A nanobody against the molybdopterin synthase sulfur carrier subunit

The surface this nanobody covers, on the molybdopterin synthase sulfur carrier subunit of a stony coral (Scleractinia), is a hydrophobic patch of beta sheet, bordered by a polar loop and by the C-terminal tail. All structures and binding effects described here are computed, and only experiments could confirm them.

Target sequence: MEHVNNDSSEQVEVTVLFFAKSRELSEQRSAEIFIGKQLTGKDLISNIINNFPSLSGIQDSLVIAVNQNYIERDSLINFRGGEEVAVIPPISGG

Starting nanobody: QVQLQESGGGLVQAGGSLRLSCAASGNSYLLIYMGWYRQAPGKEREFVAAIIDDEFTIYADSVKGRFTISRDNAKNTVYLQMNSLKPEDTAVYYCASNFGDYWGQGTQVTVSS

Structure prediction before any mutation:
Amino acid sequence: MEHVNNDSSEQVEVTVLFFAKSRELSEQRSAEIFIGKQLTGKDLISNIINNFPSLSGIQDSLVIAVNQNYIERDSLINFRGGEEVAVIPPISGG
Amino acid sequence: QVQLQESGGGLVQAGGSLRLSCAASGNSYLLIYMGWYRQAPGKEREFVAAIIDDEFTIYADSVKGRFTISRDNAKNTVYLQMNSLKPEDTAVYYCASNFGDYWGQGTQVTVSS
């Protein structure tokens, strides 16, 4: 009988929304990924890049929002599953 | 090039409302993402709100539910409706394009208790 719920590797599904260059590089408007339940904004960005390596060249410029809340890279975020994670790179001039 | 001019700041009592406007001109490509930042005395400039692709908005947690960003593309104007104002909202508010690549000169908002 296993009932110890100490699984720190447990993951939840979230929806990633791609904007601008991230939409172009990922070739899609949205995707579902699995991530840990507690991440910093920096860790969230790393998870996104691991799932979508084509974004690696823009990772330092990304703006991230979770359920339309702006996320600072050092903020700690608790995920329940079903959140929308917006990936928004600034627009490049020319 | 982008030019941004804020207006609508002023003195307001706690619990009150203000509507900020930002008249924007210049390269329309650089005006697709518009937003507001603010800076209180002795603090760093912080994100307030942005509007993305005309329909998608994001907010700082401290203002979500109280502030609403919108735009009128016919007037090239972005608005920040600020309701339920608190003394902590006192700051210079800056209109920004493209997450801070271009800035206006700022408009002072002062919320008295």

Numbering runs sequentially along each chain, without an antibody scheme. At the start, the binder's CDR2 lays I52, F56 and I58 across the sheet and hydrogen-bonds to the target loop at Q68 and Y70, while CDR1 and CDR3 meet the tail around target P90 and I91. Each variant is made from the best design so far, the incumbent, and compared with it. Mutations always refer to the binder.

By the model's reckoning, F56→D in CDR2 gives a much weaker binder than the starting design. The phenylalanine rests against target L17, F19, Q68 and A86, and with aspartate there the nanobody cannot be placed reliably. Burying a charge on this largely nonpolar patch is probably costly.

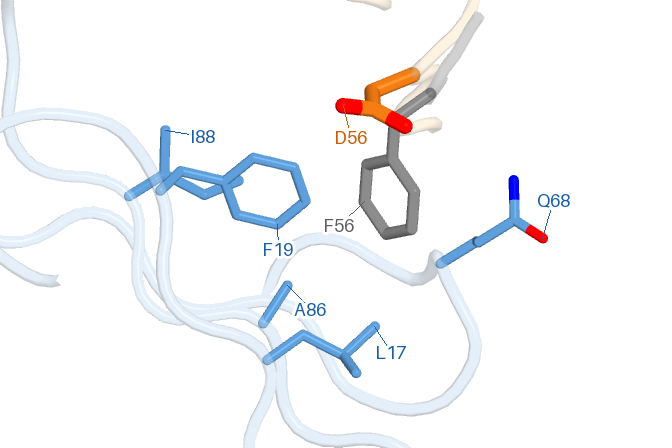
F56→D overlaid on the earlier pose, with the old side chain gray, the new one orange, and target L17, F19, Q68, A86 and I88 blue. In every panel, a dashed line is a polar contact in that particular model; a bond that most other predictions lack is treated as absent in the text.

Y33→I/N98→V appears to impair predicted binding severely. In CDR1, Y33 contacts target I88 and I91; in CDR3, N98 lies against target P90 and I91 and hydrogen-bonds to the I91 backbone. No dependable pose emerges. Valine's side chain cannot make such a bond, but this pair does not separate the two effects.

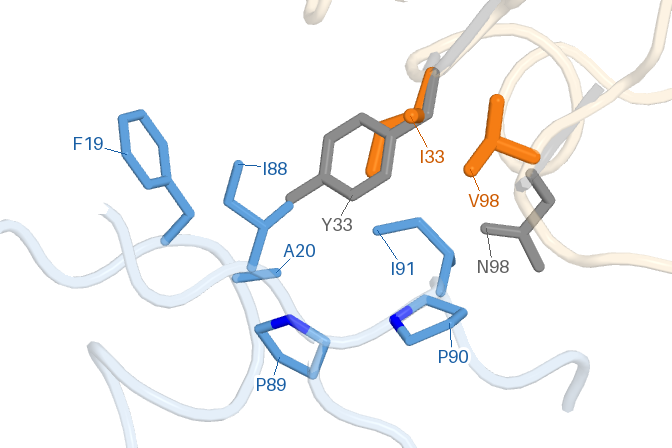
Y33→I/N98→V overlaid on the earlier pose, near target I88, P90 and I91.

The Y33→A variant is predicted to bind far less tightly than the incumbent. Alanine gives up the contacts with target I88 and I91 and makes no lasting new ones, so a methyl group may simply be too small here.

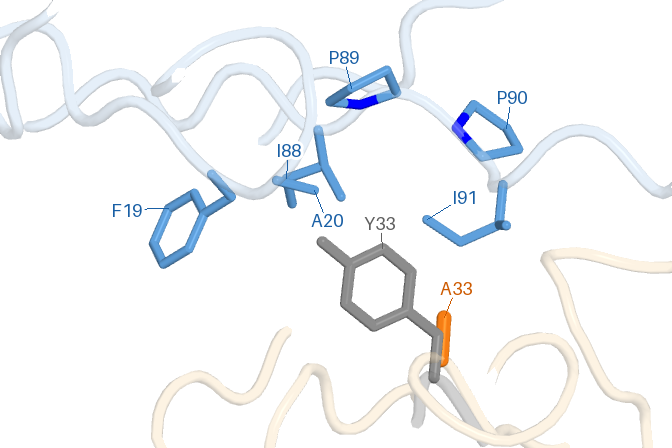
Y33→A beside target F19, I88 and I91.

The model makes Y29→L/N98→W a much weaker binder. Binder Y29 and N98 both touch target I91, and with both replaced the docking becomes uncertain. Tryptophan could crowd the tail, though the loss of the CDR1 tyrosine may also matter.

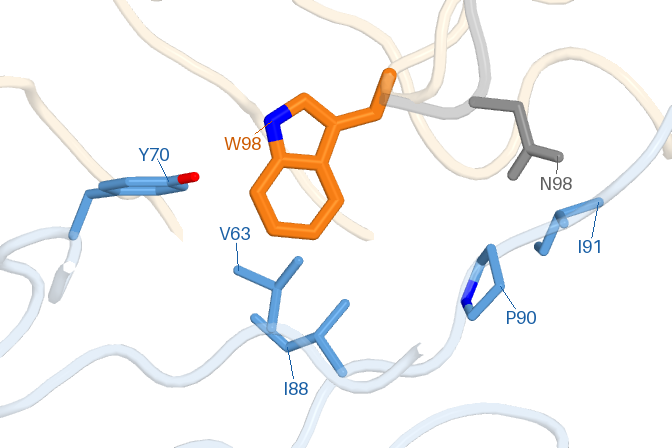
N98→W near target V63, I88, P90 and I91.

D53→E in CDR2 appears to improve predicted binding, and this variant becomes the incumbent. The aspartate only grazes target F19, whereas glutamate forms a salt bridge with R23 on a target helix. The extra methylene presumably brings the same charge within reach of the arginine.

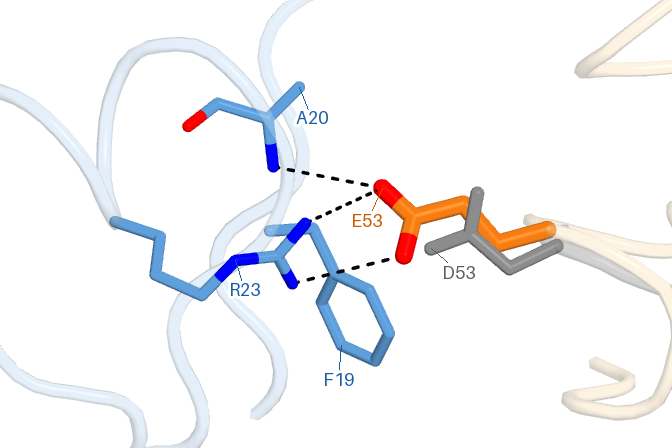
D53→E with target F19, A20 and R23.

The D101→E variant is expected to bind about as tightly as the incumbent, and is not kept. Either acid at this CDR3 position merely brushes target I91, so the added length finds no partner.

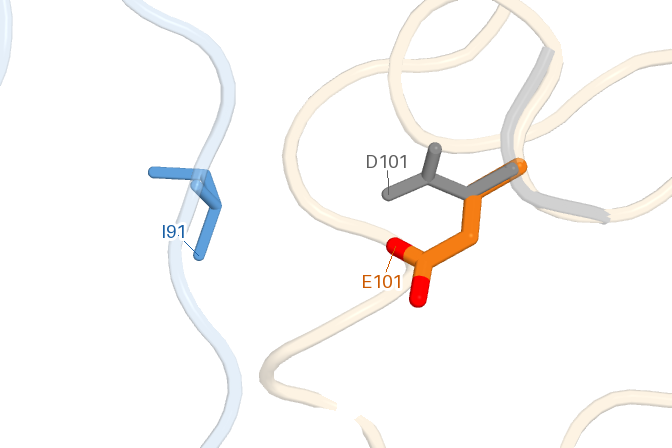
D101→E beside target I91.

By the model's estimate, Y33→I alone gives a stronger binder, and it is carried forward with E53. The incumbent's tyrosine touches target I88, P90 and I91. Isoleucine keeps only I91, while binder Y29 gains contact with target G93, perhaps because the tail settles differently against CDR1. This casts suspicion on N98→V in the earlier pair, although that variant also lacked E53.

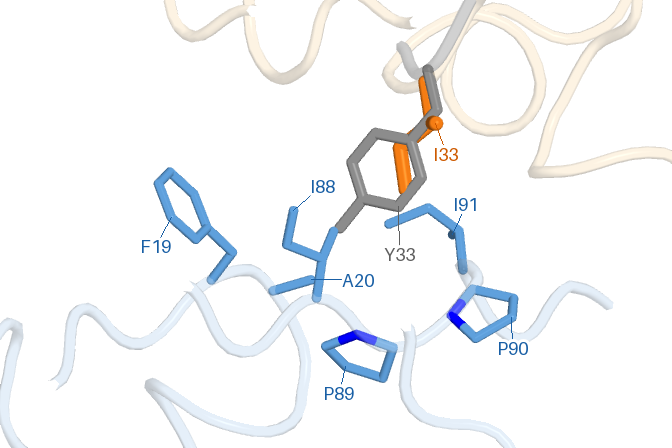
Y33→I beside target I88, P90 and I91.

I32→F/Y59→F appears to leave predicted binding about the same, so the incumbent stays. Binder position 32 loses its contact with target I91, and binder Y29 loses a hydrogen bond that the incumbent makes to the target G94 backbone, at no evident net cost. Position 59 holds target Q68 and Y70 through backbone hydrogen bonds, which phenylalanine preserves.

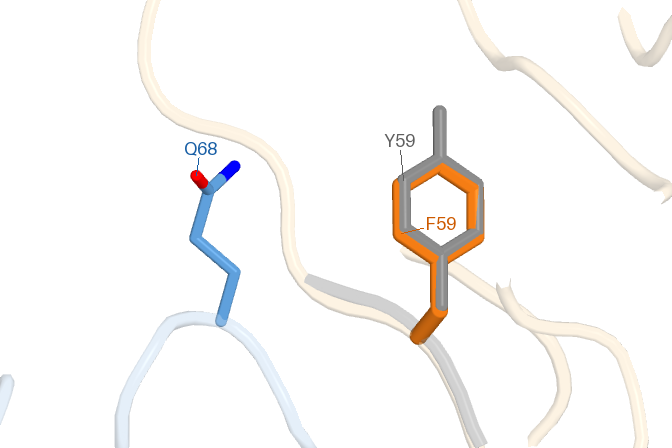
Y59→F beside target Q68.

The F99→Y variant is computed to bind far less tightly. This CDR3 phenylalanine sits among target V63, I88 and P90, while tyrosine contacts V63 and Y70. Binder Y29 loses its hold on the tail, and binder T57 its backbone hydrogen bond to target Q68. New contacts, from binder I33 to target I88 and binder E55 to target F19 and R23, do not compensate. The hydroxyl may fit poorly in this nonpolar site and shift the whole interface.

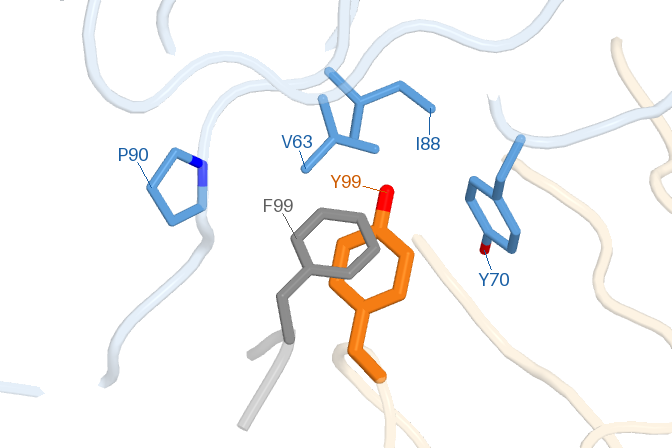
F99→Y among target V63, Y70, I88 and P90.

In the model, F56→I/N98→A is a much weaker binder, with no trustworthy pose. It removes both the ring lying on target L17 and F19 and the amide beside target I91. Isoleucine is hydrophobic but lacks a flat aromatic face; either mutation, or both, could be responsible.

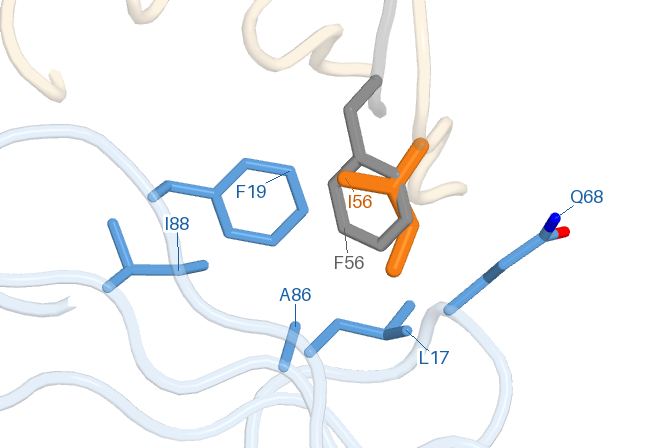
F56→I against target L17, F19, Q68 and A86.

F99→R appears to weaken predicted binding sharply. Like tyrosine, arginine contacts target V63 and Y70 and leaves I88 and P90, with the same losses at binder Y29 and T57. Binder E55 gains salt bridges to target R23 and R29, but these seem a poor exchange for the hydrophobic fit.

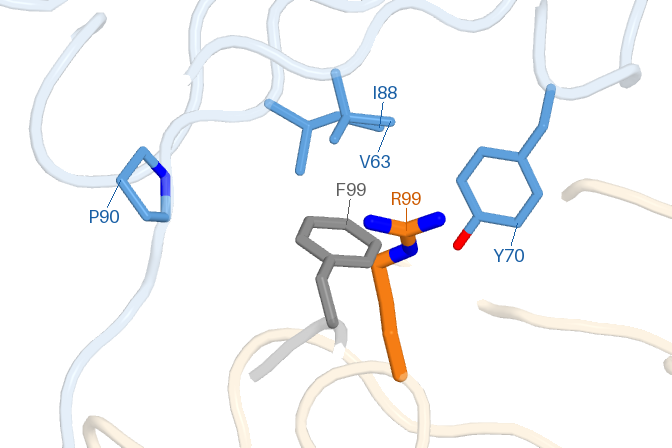
F99→R among target V63, Y70, I88 and P90.

The I58→V/F99→Y variant is predicted to bind much less tightly. Binder I58 touches target A65, Q68 and I88, whereas valine touches A65 and Y70. The tyrosine this time retains target V63 and I88 but loses P90. Since F99→Y is damaging alone, the valine's share is unclear, but it offers no rescue.

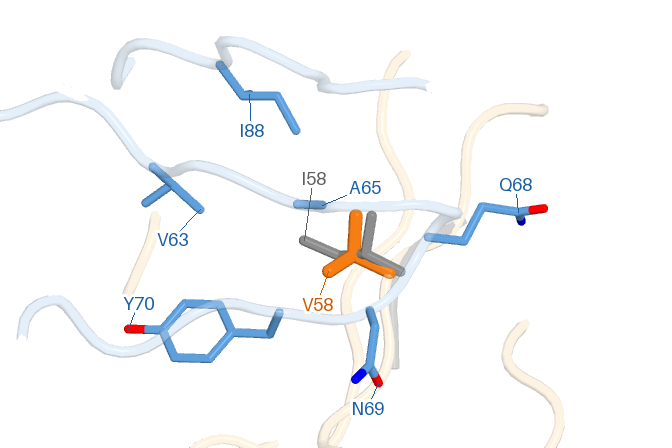
I58→V near target A65, Q68, Y70 and I88.

By the model's reckoning, I52→Q is a far weaker binder. Isoleucine spans target F19 and I88, and with glutamine no convincing complex is found. A longer, polar side chain probably sheds water here without finding hydrogen-bond partners.

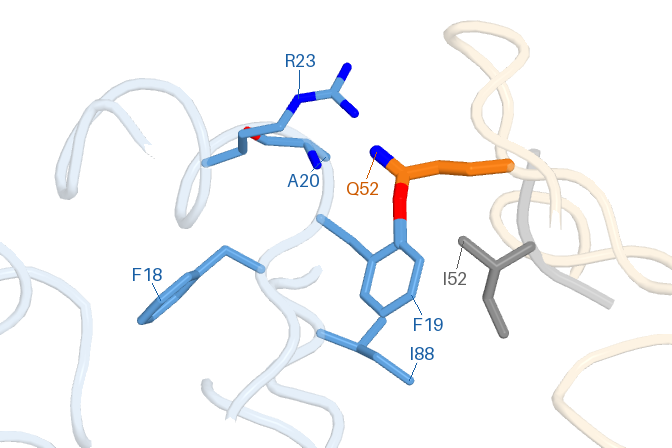
I52→Q near target F19, R23 and I88.

T57→S appears to have little effect on predicted binding, and is not adopted. Serine keeps the backbone hydrogen bond to target Q68 and loses the side-chain one, which suggests that the latter contributes little.

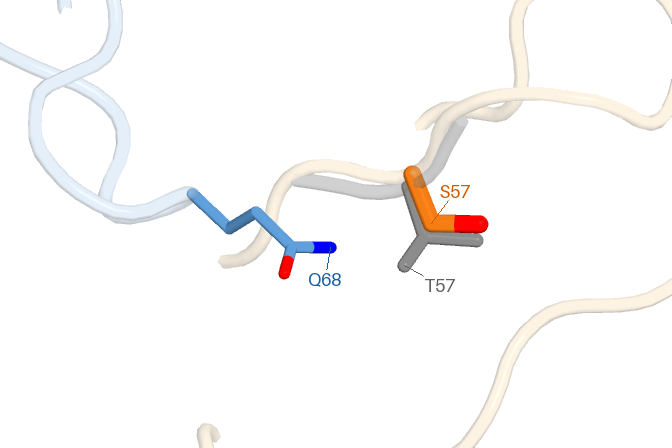
T57→S beside target Q68.

The I33→N/I52→V variant is predicted to bind more tightly and becomes the incumbent. Where isoleucine rested on target I91, N33 only skims P89 and I91, while V52 still contacts target F19 and I88. Binder E53 gains packing against target F19 and a hydrogen bond to the A20 backbone. The smaller valine might let CDR2 sit closer, but neither mutation is tested alone, so the credit belongs to the pair.

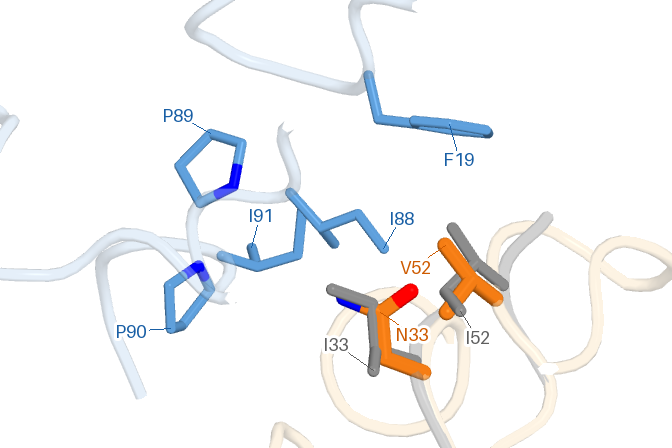
I33→N/I52→V with target F19, I88, P89 and I91.

The model finds I58→D a much weaker binder than the incumbent and cannot settle on a pose. The isoleucine's contacts with target A65, Q68 and I88 lie in the middle of the interface, where a carboxylate would probably be buried without a countercharge.

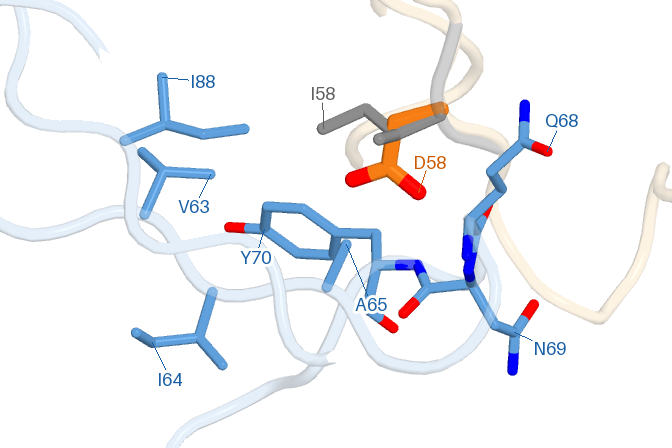
I58→D overlaid on the earlier pose, near target A65, Q68 and I88.

Y29→D/F99→G appears to impair predicted binding greatly. Neither new residue keeps a stable contact, so the hydrogen bond to target G94 and the packing on target V63, I88 and P90 disappear. Binder N98 also loses its bond to target I91. The tail thus loses several supports at once, and their costs cannot be separated.

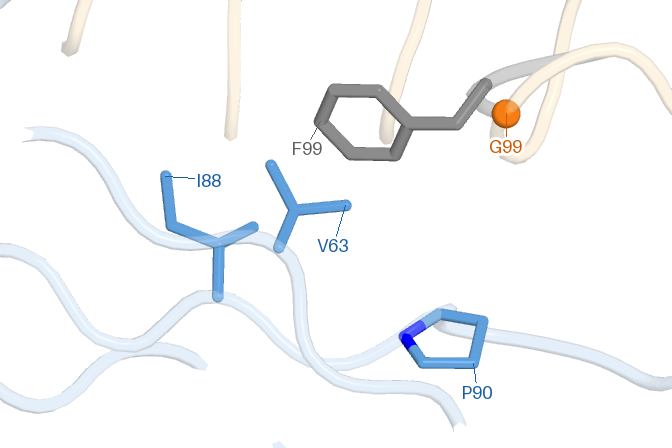
F99→G with target V63, I88 and P90.

The F99→N variant is expected to bind far less tightly. Of the ring's partners, asparagine retains only target P90, and binder N98 loses its own contact with that proline. A small amide seems unable to cover target V63 and I88 as phenylalanine does.

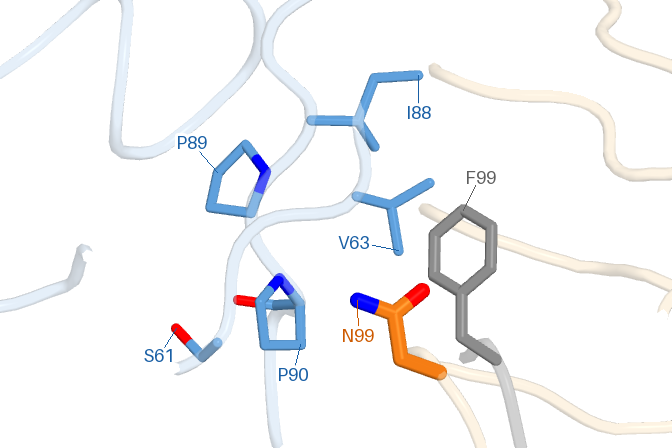
F99→N near target V63, I88 and P90.

The best design overall carries Y33→N/I52→V/D53→E, with position 33 reached by way of isoleucine. It is predicted to bind far better than the starting nanobody, and its interface is modelled with confidence.

Final sequence: QVQLQESGGGLVQAGGSLRLSCAASGNSYLLINMGWYRQAPGKEREFVAAIVEDEFTIYADSVKGRFTISRDNAKNTVYLQMNSLKPEDTAVYYCASNFGDYWGQGTQVTVSS

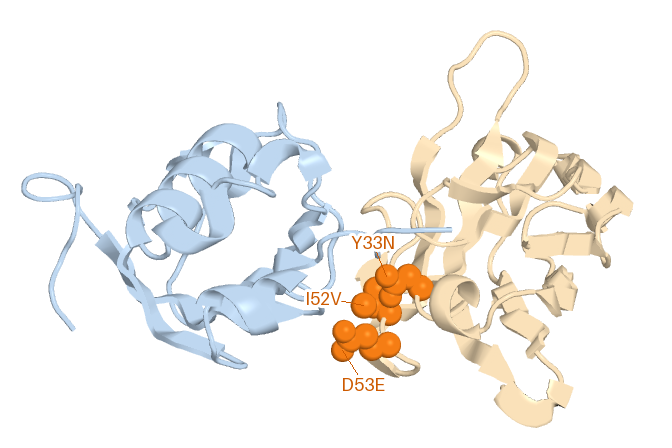
The final complex, with the target pale blue, the binder pale orange and the side chains that differ from the start as orange spheres.

For this target, the predictions favor a hydrophobic center on the binder: phenylalanine at 56 over target L17 and F19, isoleucine at 58 over target A65 and I88, a compact aliphatic residue at 52, and phenylalanine at 99 against target V63, I88 and P90. Around it they favor glutamate at 53 to reach target R23, and CDR2 backbone hydrogen bonds to target Q68 and Y70. Binder Y29 and N98 hydrogen-bond to the tail and seem worth keeping, though neither is mutated alone. Position 33 need not be aromatic: isoleucine serves, as does asparagine alongside V52. Conservative changes at 57, 59 and 101 look tolerated. The predictions argue against alanine at 33, polar or charged side chains at 52, 56 and 58, and every tested replacement of F99, even tyrosine.